# Nanobody binder against a HicB antitoxin, residue by residue

The target is a bacterial type II toxin-antitoxin system HicB family antitoxin.

Target sequence: MNQYVVLFEINEQGHFGAWVPDLPGCISFGDTIEEAKRNIKEAIELHIEGLKAENLPVPGPTTHSGVLSVAV

Starting nanobody: QVQLQESGGGLVQPGGSLRLSCSASGSTSNIILMGWYRQALGKQRELVANIARMGAAYYIDSVKGRFTISRDNAKNMVYLQMNSLKPEDTAVYFCNAGVDLGGYGYPTEEYWGQGTQVTVSS

Co-folded model of the target and the binder:
């Protein structure tokens, strides 16, 4: 079971976009962060199925994430 | 570097259907997201639907169950099938392409078509 880092960003219209750095082009959206999380999970599954169907390698998760506090 | 051309707009009765097409040309290999936006007279342009390269699609609530987005990657085409049209769907519909120039996995540039008018008669 692979664990991929997912990044989220809210757009100008209030929709949450989600994408997966280790799976280029794996993108999804939702009206809430919870919806975007569900949708990107499905998008990851579809993306991996698509890569396998085309006999392409499935990139493993190599991205790590962290949150740092800095005084500015 | 990407040119988008829409077609398929027109005048239709409430409850009717239209199919919009968008053809992408130019440097299309970096397109990772395609979609449709619309702008009604006097309103802000809004997202309608988009679709990732591998087929993951998103729809705004007002069109769910009525509109279907699809893409043909070999032909660089995106389609919007619009069923059960309502007067509030009247707008100019724009094709949009998100391009990943740096290989970051998300769109860093956007390209727009000229728009196609959809009018749902009252």
């Amino acid at each position: 079971m692979n664990q991929y880092v997912v990044l989220f960003e809210i757009n100008e219209q209030g929709h949450f976009g989600a994408w997966v750095p280790d799976l280029p082009g794996c993108i999804s959206f939702g009206d809430t962060i919870e919806e975007a999380k569900r949708n990107i999970k499905e998008a990851i599954e579809l993306h991996i199925e698509g890569l396998k169907a085309e006999n392409l390698p499935v990139p493993g998760p190599t991205t790590h994430s962290g949150v740092l506090s800095v005084a500015v | 570097q990407v040119q988008l051309q829409e077609s398929g707009g027109g005048l239709v009765q409430p409850g009717g259907s239209l199919r919009l097409s968008c053809s992408a040309s130019g440097s299309t290999s970096n397109i990772i997201l395609m979609g449709w936006y619309r702008q009604a007279l006097g309103k802000q342009r809004e997202l309608v639907a988009n679709i990732a390269r591998m087929g993951a699609a998103y729809y705004i609530d007002s069109v769910k169950g009525r509109f279907t987005i699809s893409r043909d990657n070999a032909k660089n085409m995106v389609y919007l099938q619009m069923n059960s049209l309502k007067p509030e769907d009247t707008a100019v519909y724009f094709c949009n392409a998100g391009v990943d120039l740096g290989g970051y996995g998300y769109p860093t540039e956007e390209y727009w078509g000229q728009g196609t008018q959809v009018t749902v008669s009252s």

Every structure and every binding outcome here is a computational estimate drawn from predicted interfaces, and none has been measured. Residues are numbered sequentially along each chain, not by an antibody scheme.

## CDR3 beside W19

**Trial 1** makes one replacement, Y106K, in the binder's CDR3. In the starting design, Y106 packs against the target's W19. Introducing Y106K is predicted to increase the binder's affinity for the target, so this version becomes the reference. K106 still lies against W19 and adds a salt bridge to the target's E9. The likely reason is charge: a positive side chain suits a spot beside a glutamate.

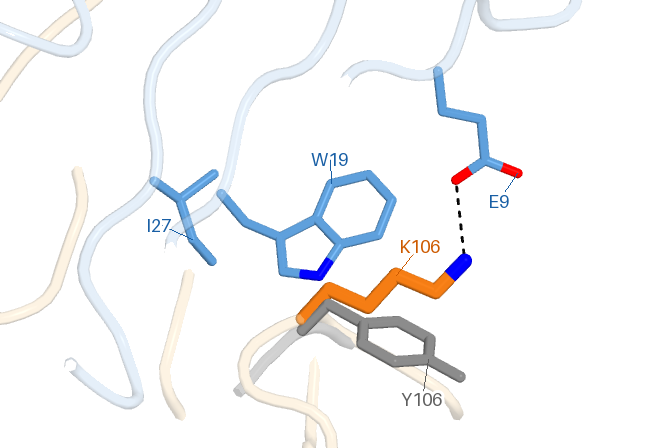
Y106K, with the old side chain in gray, the new one in orange and target residues E9, W19 and I27 in blue. Each close-up shows one of several predicted models, with close polar atoms joined by dashes; the text counts only contacts that most of the models share.

**Trial 2** combines A56S in CDR2 with K106P in CDR3. A56 sits against the target's A43, while K106 holds the E9 salt bridge and the W19 contact. Scoring of the pair places it below the reference in predicted binding, and the reference stays. S56 keeps the A43 contact and P106 keeps W19, but the salt bridge is gone, as are contacts from I32 and L33 to I27 and a backbone hydrogen bond from R45 to Q13. Proline has no charge to offer E9, which probably contributes, though the two replacements aren't separated.

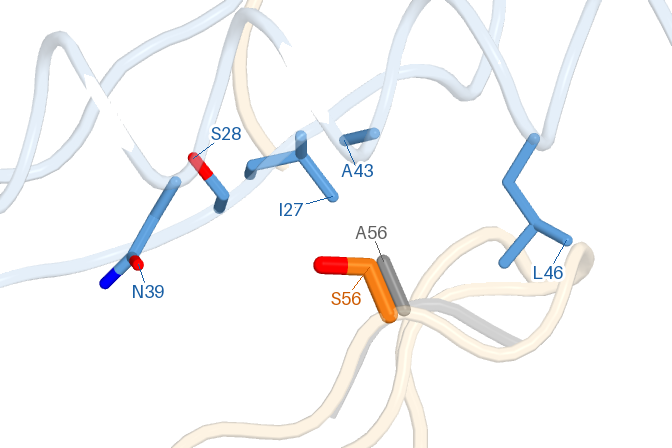
A56S, shown with target residues I27, S28, N39, A43 and L46.

## CDR1 and CDR2 across the strands and helix

**Trial 3** is Y58N, in CDR2. Y58 hydrogen-bonds to the target's H15 and D31 and packs on F29 and G30. If Y58N is applied, binding is predicted to go down by a large margin, and the reference is kept. The model gives no reliable placement for N58, so its contacts can't be read. A plausible inference is that asparagine is too small, and lacks the aromatic ring, to replace what tyrosine does here.

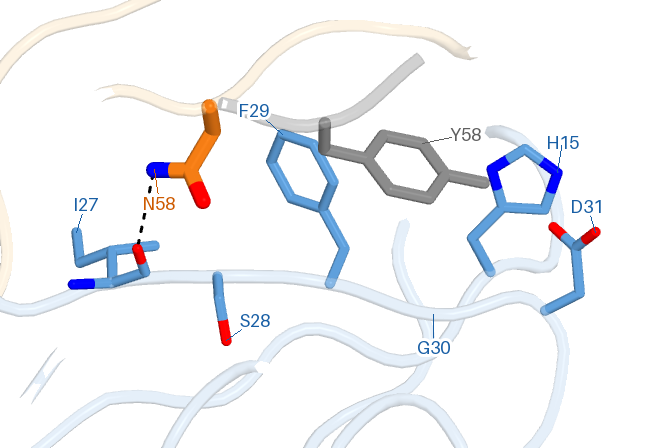
Y58N, shown with target residues H15, I27, S28, F29, G30 and D31.

**Trial 4** pairs I32V in CDR1 with M54Y in CDR2. I32 touches the target's G25 and I27; M54 lies on the helix at H47, G50 and L51. The likely effect of the pair is that binding gets stronger, by the computed ranking, and this double variant is the new reference. V32 keeps both of its predecessor's contacts. Y54 keeps all three of M54's and adds packing and a hydrogen bond to E54. Elsewhere, R53 gains a salt bridge with E54, and G105 gains a backbone-to-backbone hydrogen bond with G25. Tyrosine's mix of aromatic surface and a polar hydroxyl seems to suit this helix, although the trial doesn't isolate it from I32V.

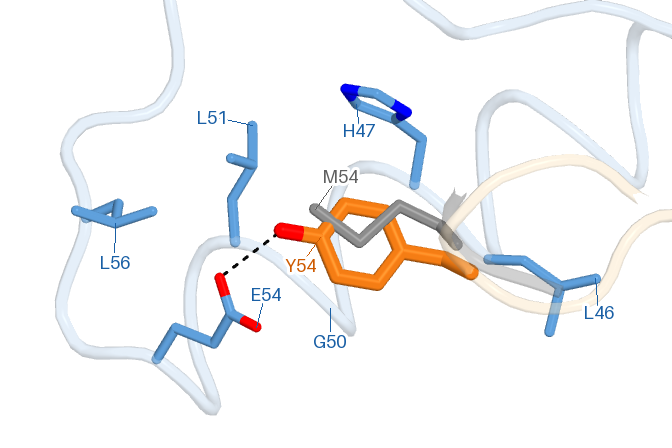
M54Y, shown with target residues L46, H47, G50, L51, E54 and L56.

**Trial 5** joins Y58L in CDR2 with P107I in CDR3. Y58 now packs on H15 as well as F29 and G30, with its hydrogen bonds to H15 and D31; P107 rests on I27. The predicted verdict on the pair is strongly reduced binding, so the reference stands. I107 keeps I27, but L58 touches only F29 and N39. The salt bridges R53 to E54 and K64 to E35 also disappear. Leucine can't form side-chain hydrogen bonds, which probably hurts at 58, but P107I could share the blame.

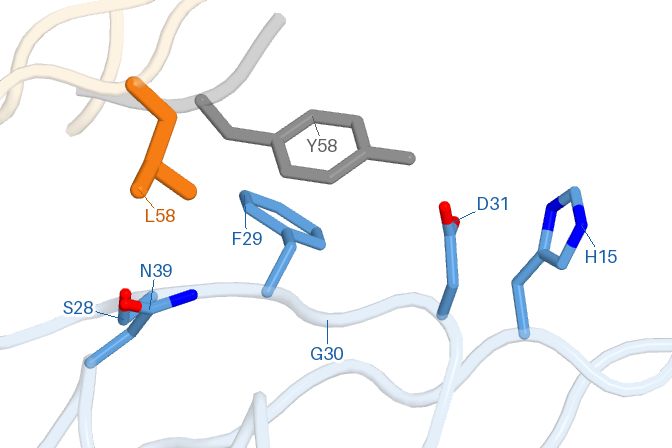
Y58L, shown with target residues H15, S28, F29, G30, D31 and N39.

**Trial 6** replaces two residues, R53N in CDR2 and G105R in CDR3. R53 forms the salt bridge with E54, and G105 the backbone hydrogen bond with G25. With both applied, binding is presumably much reduced, and the reference is unchanged. Neither new residue is placed with any confidence, so the contacts don't explain the drop. One reasonable guess is that losing the positive charge opposite E54 matters, but the trial can't separate that from the bulk added at 105.

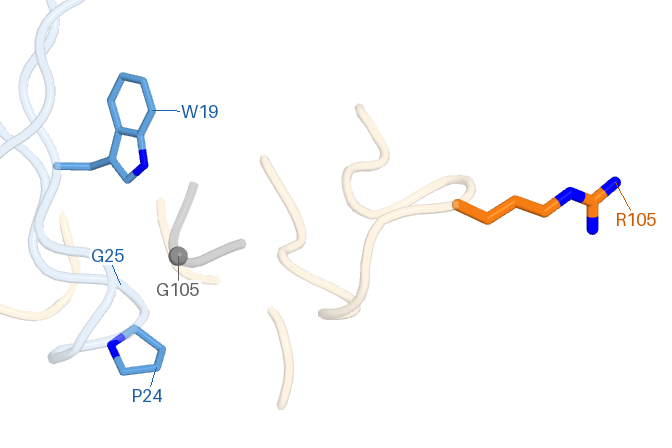
G105R, laid onto the earlier design's pose, with target residues W19, P24 and G25.

**Trial 7** brings together V32H in CDR1 and Y54T in CDR2. V32 touches G25 and I27, while Y54 covers H47, G50, L51 and E54 and hydrogen-bonds to E54. Introducing the pair is predicted to decrease affinity sharply, and the reference holds. Again the model can't place either new side chain reliably. Threonine is much smaller than tyrosine and has no ring, so lost coverage of the helix is a fair suspicion, with the share due to V32H unknown.

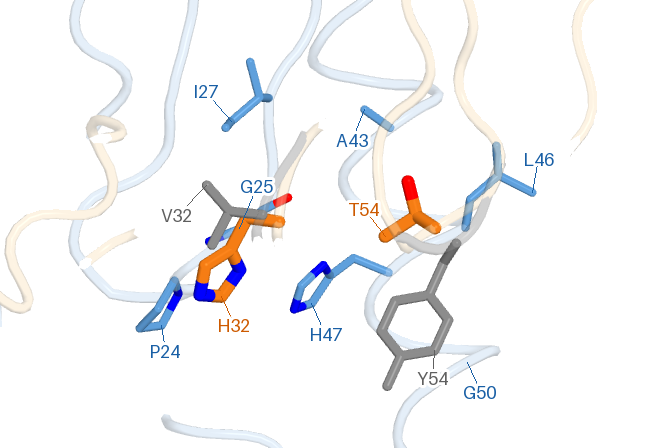
Y54T and V32H, laid onto the earlier design's pose, with target residues P24, G25, I27, A43, L46, H47 and G50.

## CDR3 at E9 and W19, with its CDR2 neighbors

**Trial 8** changes two CDR3 positions, Y104I and K106Y. Y104 makes only slight contact with W19 and P21, and K106 has its E9 salt bridge and W19 contact. Scoring places the pair above the reference in predicted binding, and it becomes the new reference. The backbone of I104 now hydrogen-bonds to W19. Y106 hydrogen-bonds to E9 and packs on E9, W19, I27 and F29, far more than the tyrosine did in the starting design. The neighboring change may help tyrosine settle here, but that is an inference from a paired trial.

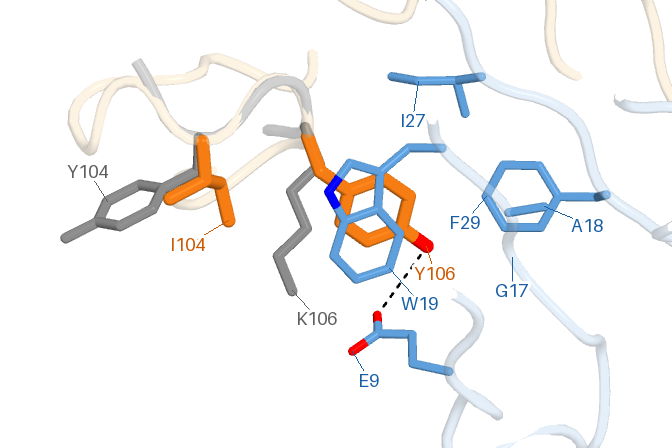
K106Y and Y104I, shown with target residues E9, G17, A18, W19, I27 and F29.

**Trial 9** applies V32I and Y54G. V32 touches G25 and I27; Y54 spans the helix from H47 to E54. If both are applied, binding is predicted to go down steeply, and the reference stays. I32 makes the same contacts as V32, whereas G54 has only a backbone-to-backbone hydrogen bond with G25. Some of the packing by Y58 and Y106 is lost too. Glycine has no side chain to cover the helix, which is the likelier cause.

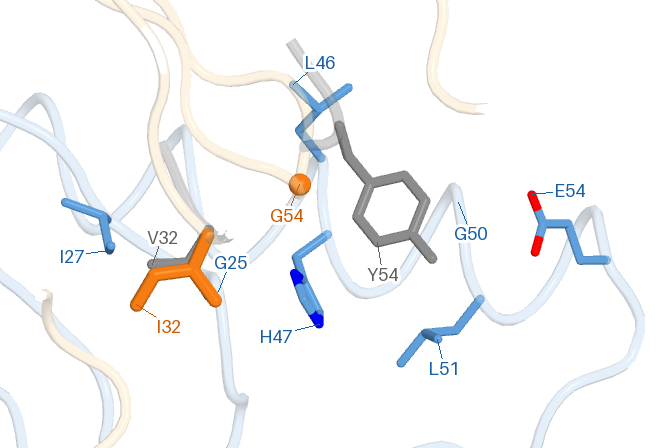
Y54G and V32I, shown with target residues G25, I27, L46, H47, G50, L51 and E54.

**Trial 10** tests A52N alone, in CDR2. A52 only grazes G25 and I27. The likely effect is that binding gets weaker, according to the prediction, so the reference remains. N52's side chain does hydrogen-bond to the backbone of I27, while Y58 loses its packing on D31. A bulkier, polar side chain may simply fit poorly here, since the new hydrogen bond doesn't rescue the score.

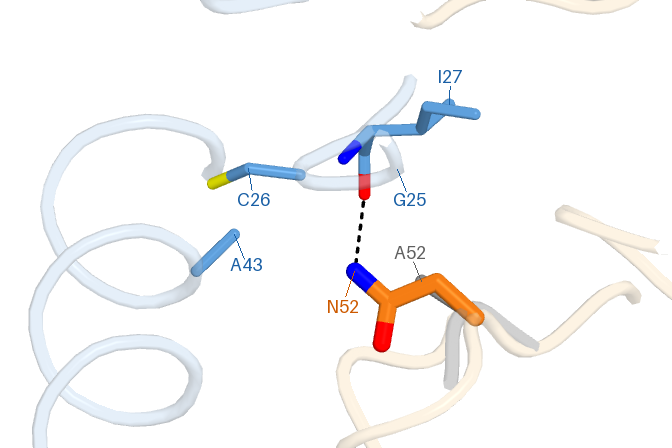
A52N, shown with target residues G25, C26, I27 and A43.

**Trial 11** is Y106P on its own. Y106 has the E9 hydrogen bond and packs on E9, W19, I27 and F29. The computed verdict is heavily reduced binding, and the reference is retained. P106 touches only W19; V32 and L33 lose I27, and I104 loses its hydrogen bond to W19. Proline offers neither a ring as broad as tyrosine's nor a hydroxyl, which fits the loss.

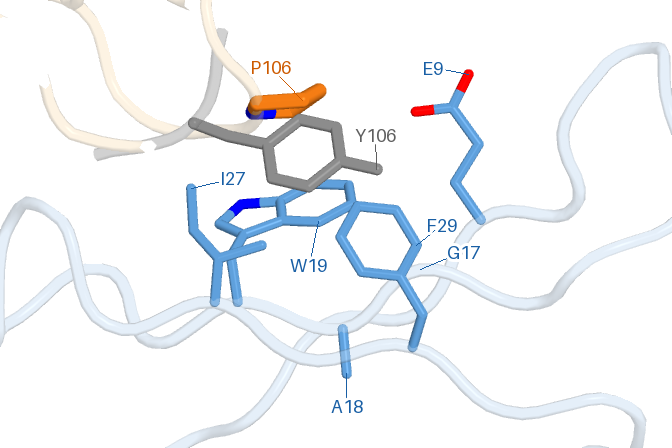
Y106P, shown with target residues E9, G17, A18, W19, I27 and F29.

**Trial 12** couples A56M in CDR2 with Y106E in CDR3. A56 rests on A43, and Y106 has the contacts just described. With both applied, binding is presumably reduced, and the reference carries on. M56 spreads over S28, N39, E42, A43 and L46, but E106 keeps only W19 and sits near E9. The K64 salt bridge and the hydrogen bonds from I104 and G105 are lost. Two negative charges close together are a probable penalty, and the wider reach of M56 doesn't offset the pair's overall loss.

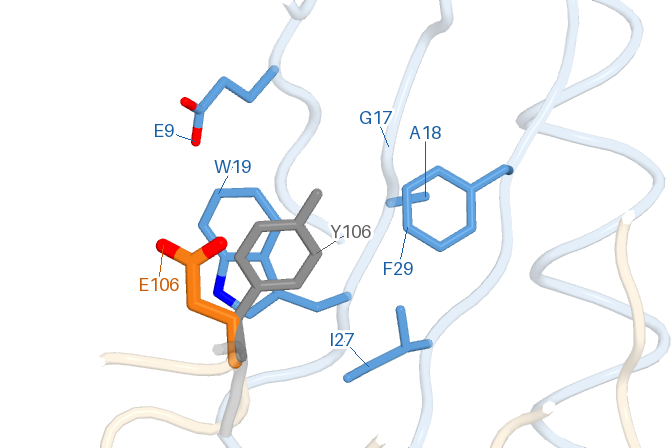
Y106E, shown with target residues E9, G17, A18, W19, I27 and F29.

## CDR2 over the helix, and back to CDR3

**Trial 13** is G55P, in CDR2. G55 barely meets L46. Introducing it is predicted to leave affinity about unchanged, so the reference is not replaced. P55 meets L46 just as lightly. Y58 loses packing on H15 and D31, and P107 loses I27, yet the score hardly moves; the contacts don't explain why.

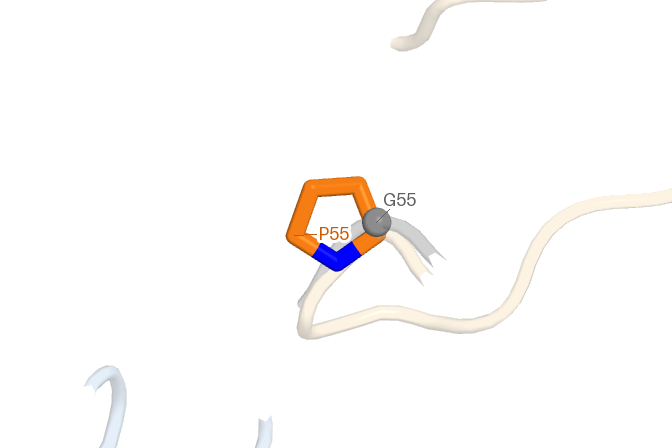
G55P, with no target residue close enough to be drawn.

**Trial 14** tests Y54N alone. Y54 packs on H47, G50, L51 and E54 and hydrogen-bonds to E54. Scoring places the variant far below the reference in predicted binding, and the reference stays. N54's side chain hydrogen-bonds to H47 and to the backbone of A43, but packs only on H47. Asparagine is polar enough to find new partners, yet probably too small to cover G50 and L51.

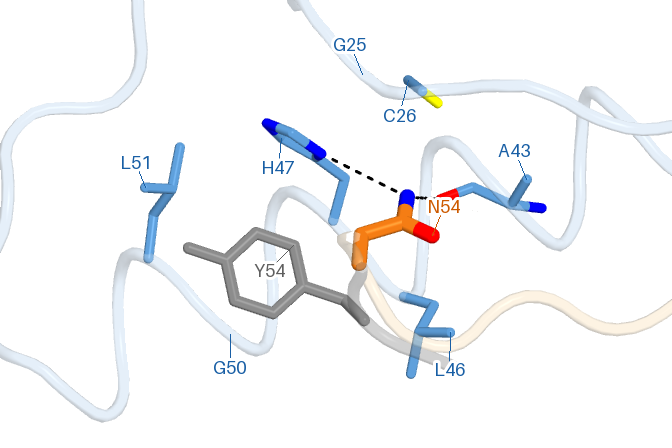
Y54N, shown with target residues G25, C26, A43, L46, H47, G50 and L51.

**Trial 15** unites V32I with Y106R. V32 meets G25 and I27; Y106 bridges E9, W19, I27 and F29. If the two are applied, binding is expected to go down, and the reference is kept. I32 preserves its contacts. R106 forms a salt bridge with E9 and packs on W19, but I27 and F29 are no longer covered, and I104 loses its hydrogen bond. The charge pair apparently doesn't repay the lost packing.

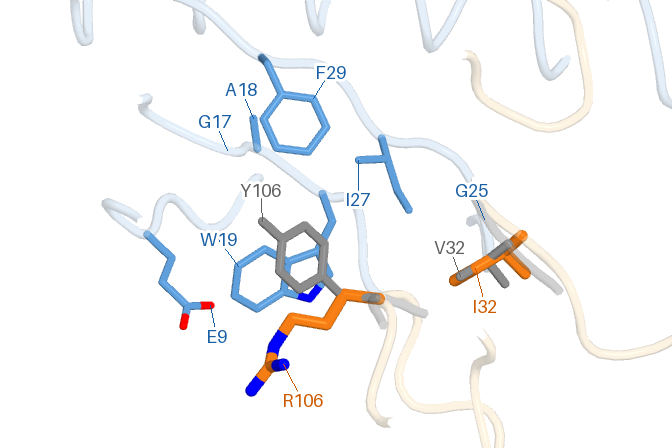
Y106R and V32I, shown with target residues E9, G17, A18, W19, G25, I27 and F29.

**Trial 16** merges N50K in CDR2 with Y106F in CDR3. N50 packs on F29, and Y106 has its E9 hydrogen bond and broad packing. The likely effect is weaker binding, by prediction, and the reference remains. K50 still meets F29. F106 holds W19 and I27 but loses E9 and F29, and K64 loses its salt bridge with E35. Phenylalanine is aromatic but has no hydroxyl for E9, a plausible part of the loss, with N50K not ruled out.

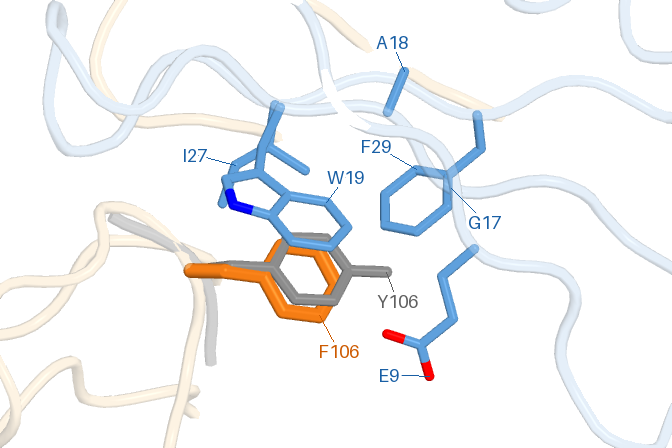
Y106F, shown with target residues E9, G17, A18, W19, I27 and F29.

**Trial 17** is Y58H by itself. Y58 hydrogen-bonds to H15 and D31 and packs on both, plus F29 and G30. The modelled verdict is reduced binding, leaving the reference in place. H58 touches only F29, and Y106 loses its own contact with F29. Histidine is polar and aromatic but smaller than tyrosine, which may be why it falls short.

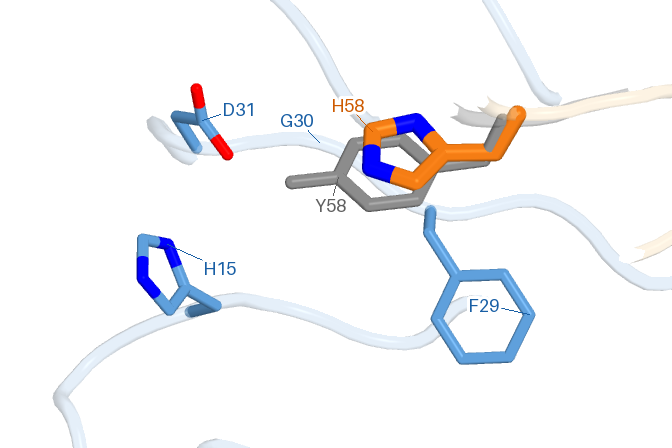
Y58H, shown with target residues H15, F29, G30 and D31.

**Trial 18** puts A56L and Y58R together in CDR2. A56 sits on A43, and Y58 has the contacts listed in the previous trial. With both applied, binding is presumably much reduced, and the reference stands. L56 reaches S28, N39, E42, A43 and L46, but R58 keeps only F29. L33 loses I27, and N50 loses F29. Arginine's positive charge gains no modelled contact with D31, so it doesn't make up for tyrosine's lost hydrogen bonds.

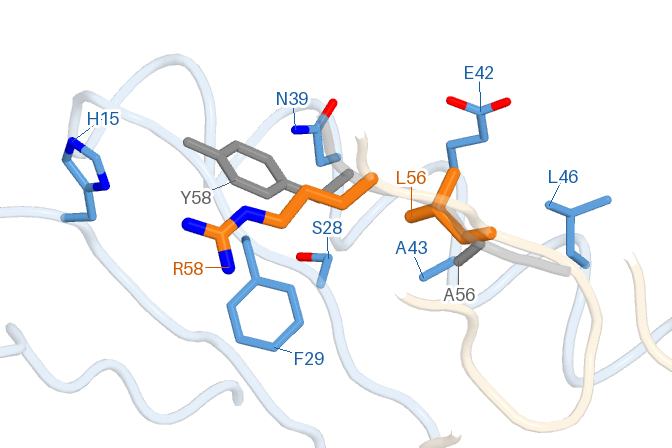
Y58R and A56L, shown with target residues H15, S28, F29, N39, E42, A43 and L46.

The overall best is the design from trial 8. It differs from the start by I32V, M54Y and Y104I, with position 106 back to tyrosine, and is predicted to bind far better than the start. Its modelled interface carries moderate confidence.

Final nanobody: QVQLQESGGGLVQPGGSLRLSCSASGSTSNIVLMGWYRQALGKQRELVANIARYGAAYYIDSVKGRFTISRDNAKNMVYLQMNSLKPEDTAVYFCNAGVDLGGIGYPTEEYWGQGTQVTVSS

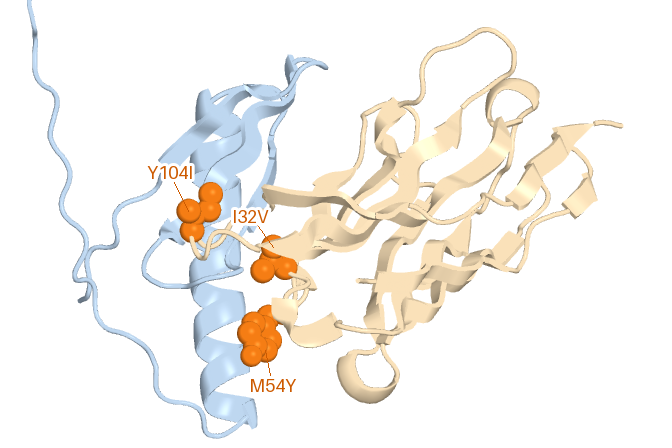
The whole final complex, with the target in pale blue, the binder in pale orange and the side chains that differ from the start as orange spheres.

## What this target wants from a binder

The predictions favor tyrosine at three binder positions. At 58, it reaches H15, F29, G30 and D31; asparagine and histidine each lose ground alone, and leucine and arginine do so in pairs. At 54, tyrosine covers the helix from H47 to E54. Asparagine alone is far worse there, and threonine and glycine fail in pairs, while the gain over methionine came alongside I32V.

Position 106 depends on its surroundings. Lysine beats tyrosine in the starting design, but tyrosine together with I104 beats lysine. In that later setting, proline alone is much worse, and glutamate, arginine and phenylalanine all lose in pairs. The favored side chain there is aromatic and can also hydrogen-bond to E9; a negative charge is best avoided.

Around these, small hydrophobic residues suit the area near G25 and I27. Valine or isoleucine at 32 makes the same contacts, and alanine at 52 is preferred to asparagine. At 56, serine, methionine and leucine never appear in a winning pair, but none was tested alone, so alanine is only the cautious choice. Keeping R53 and G105 is similarly prudent, while G55 appears to tolerate proline.

The broader lesson is that a new hydrogen bond or salt bridge doesn't guarantee a better prediction. Here, the favored replacements add polar contacts while keeping or widening the packing.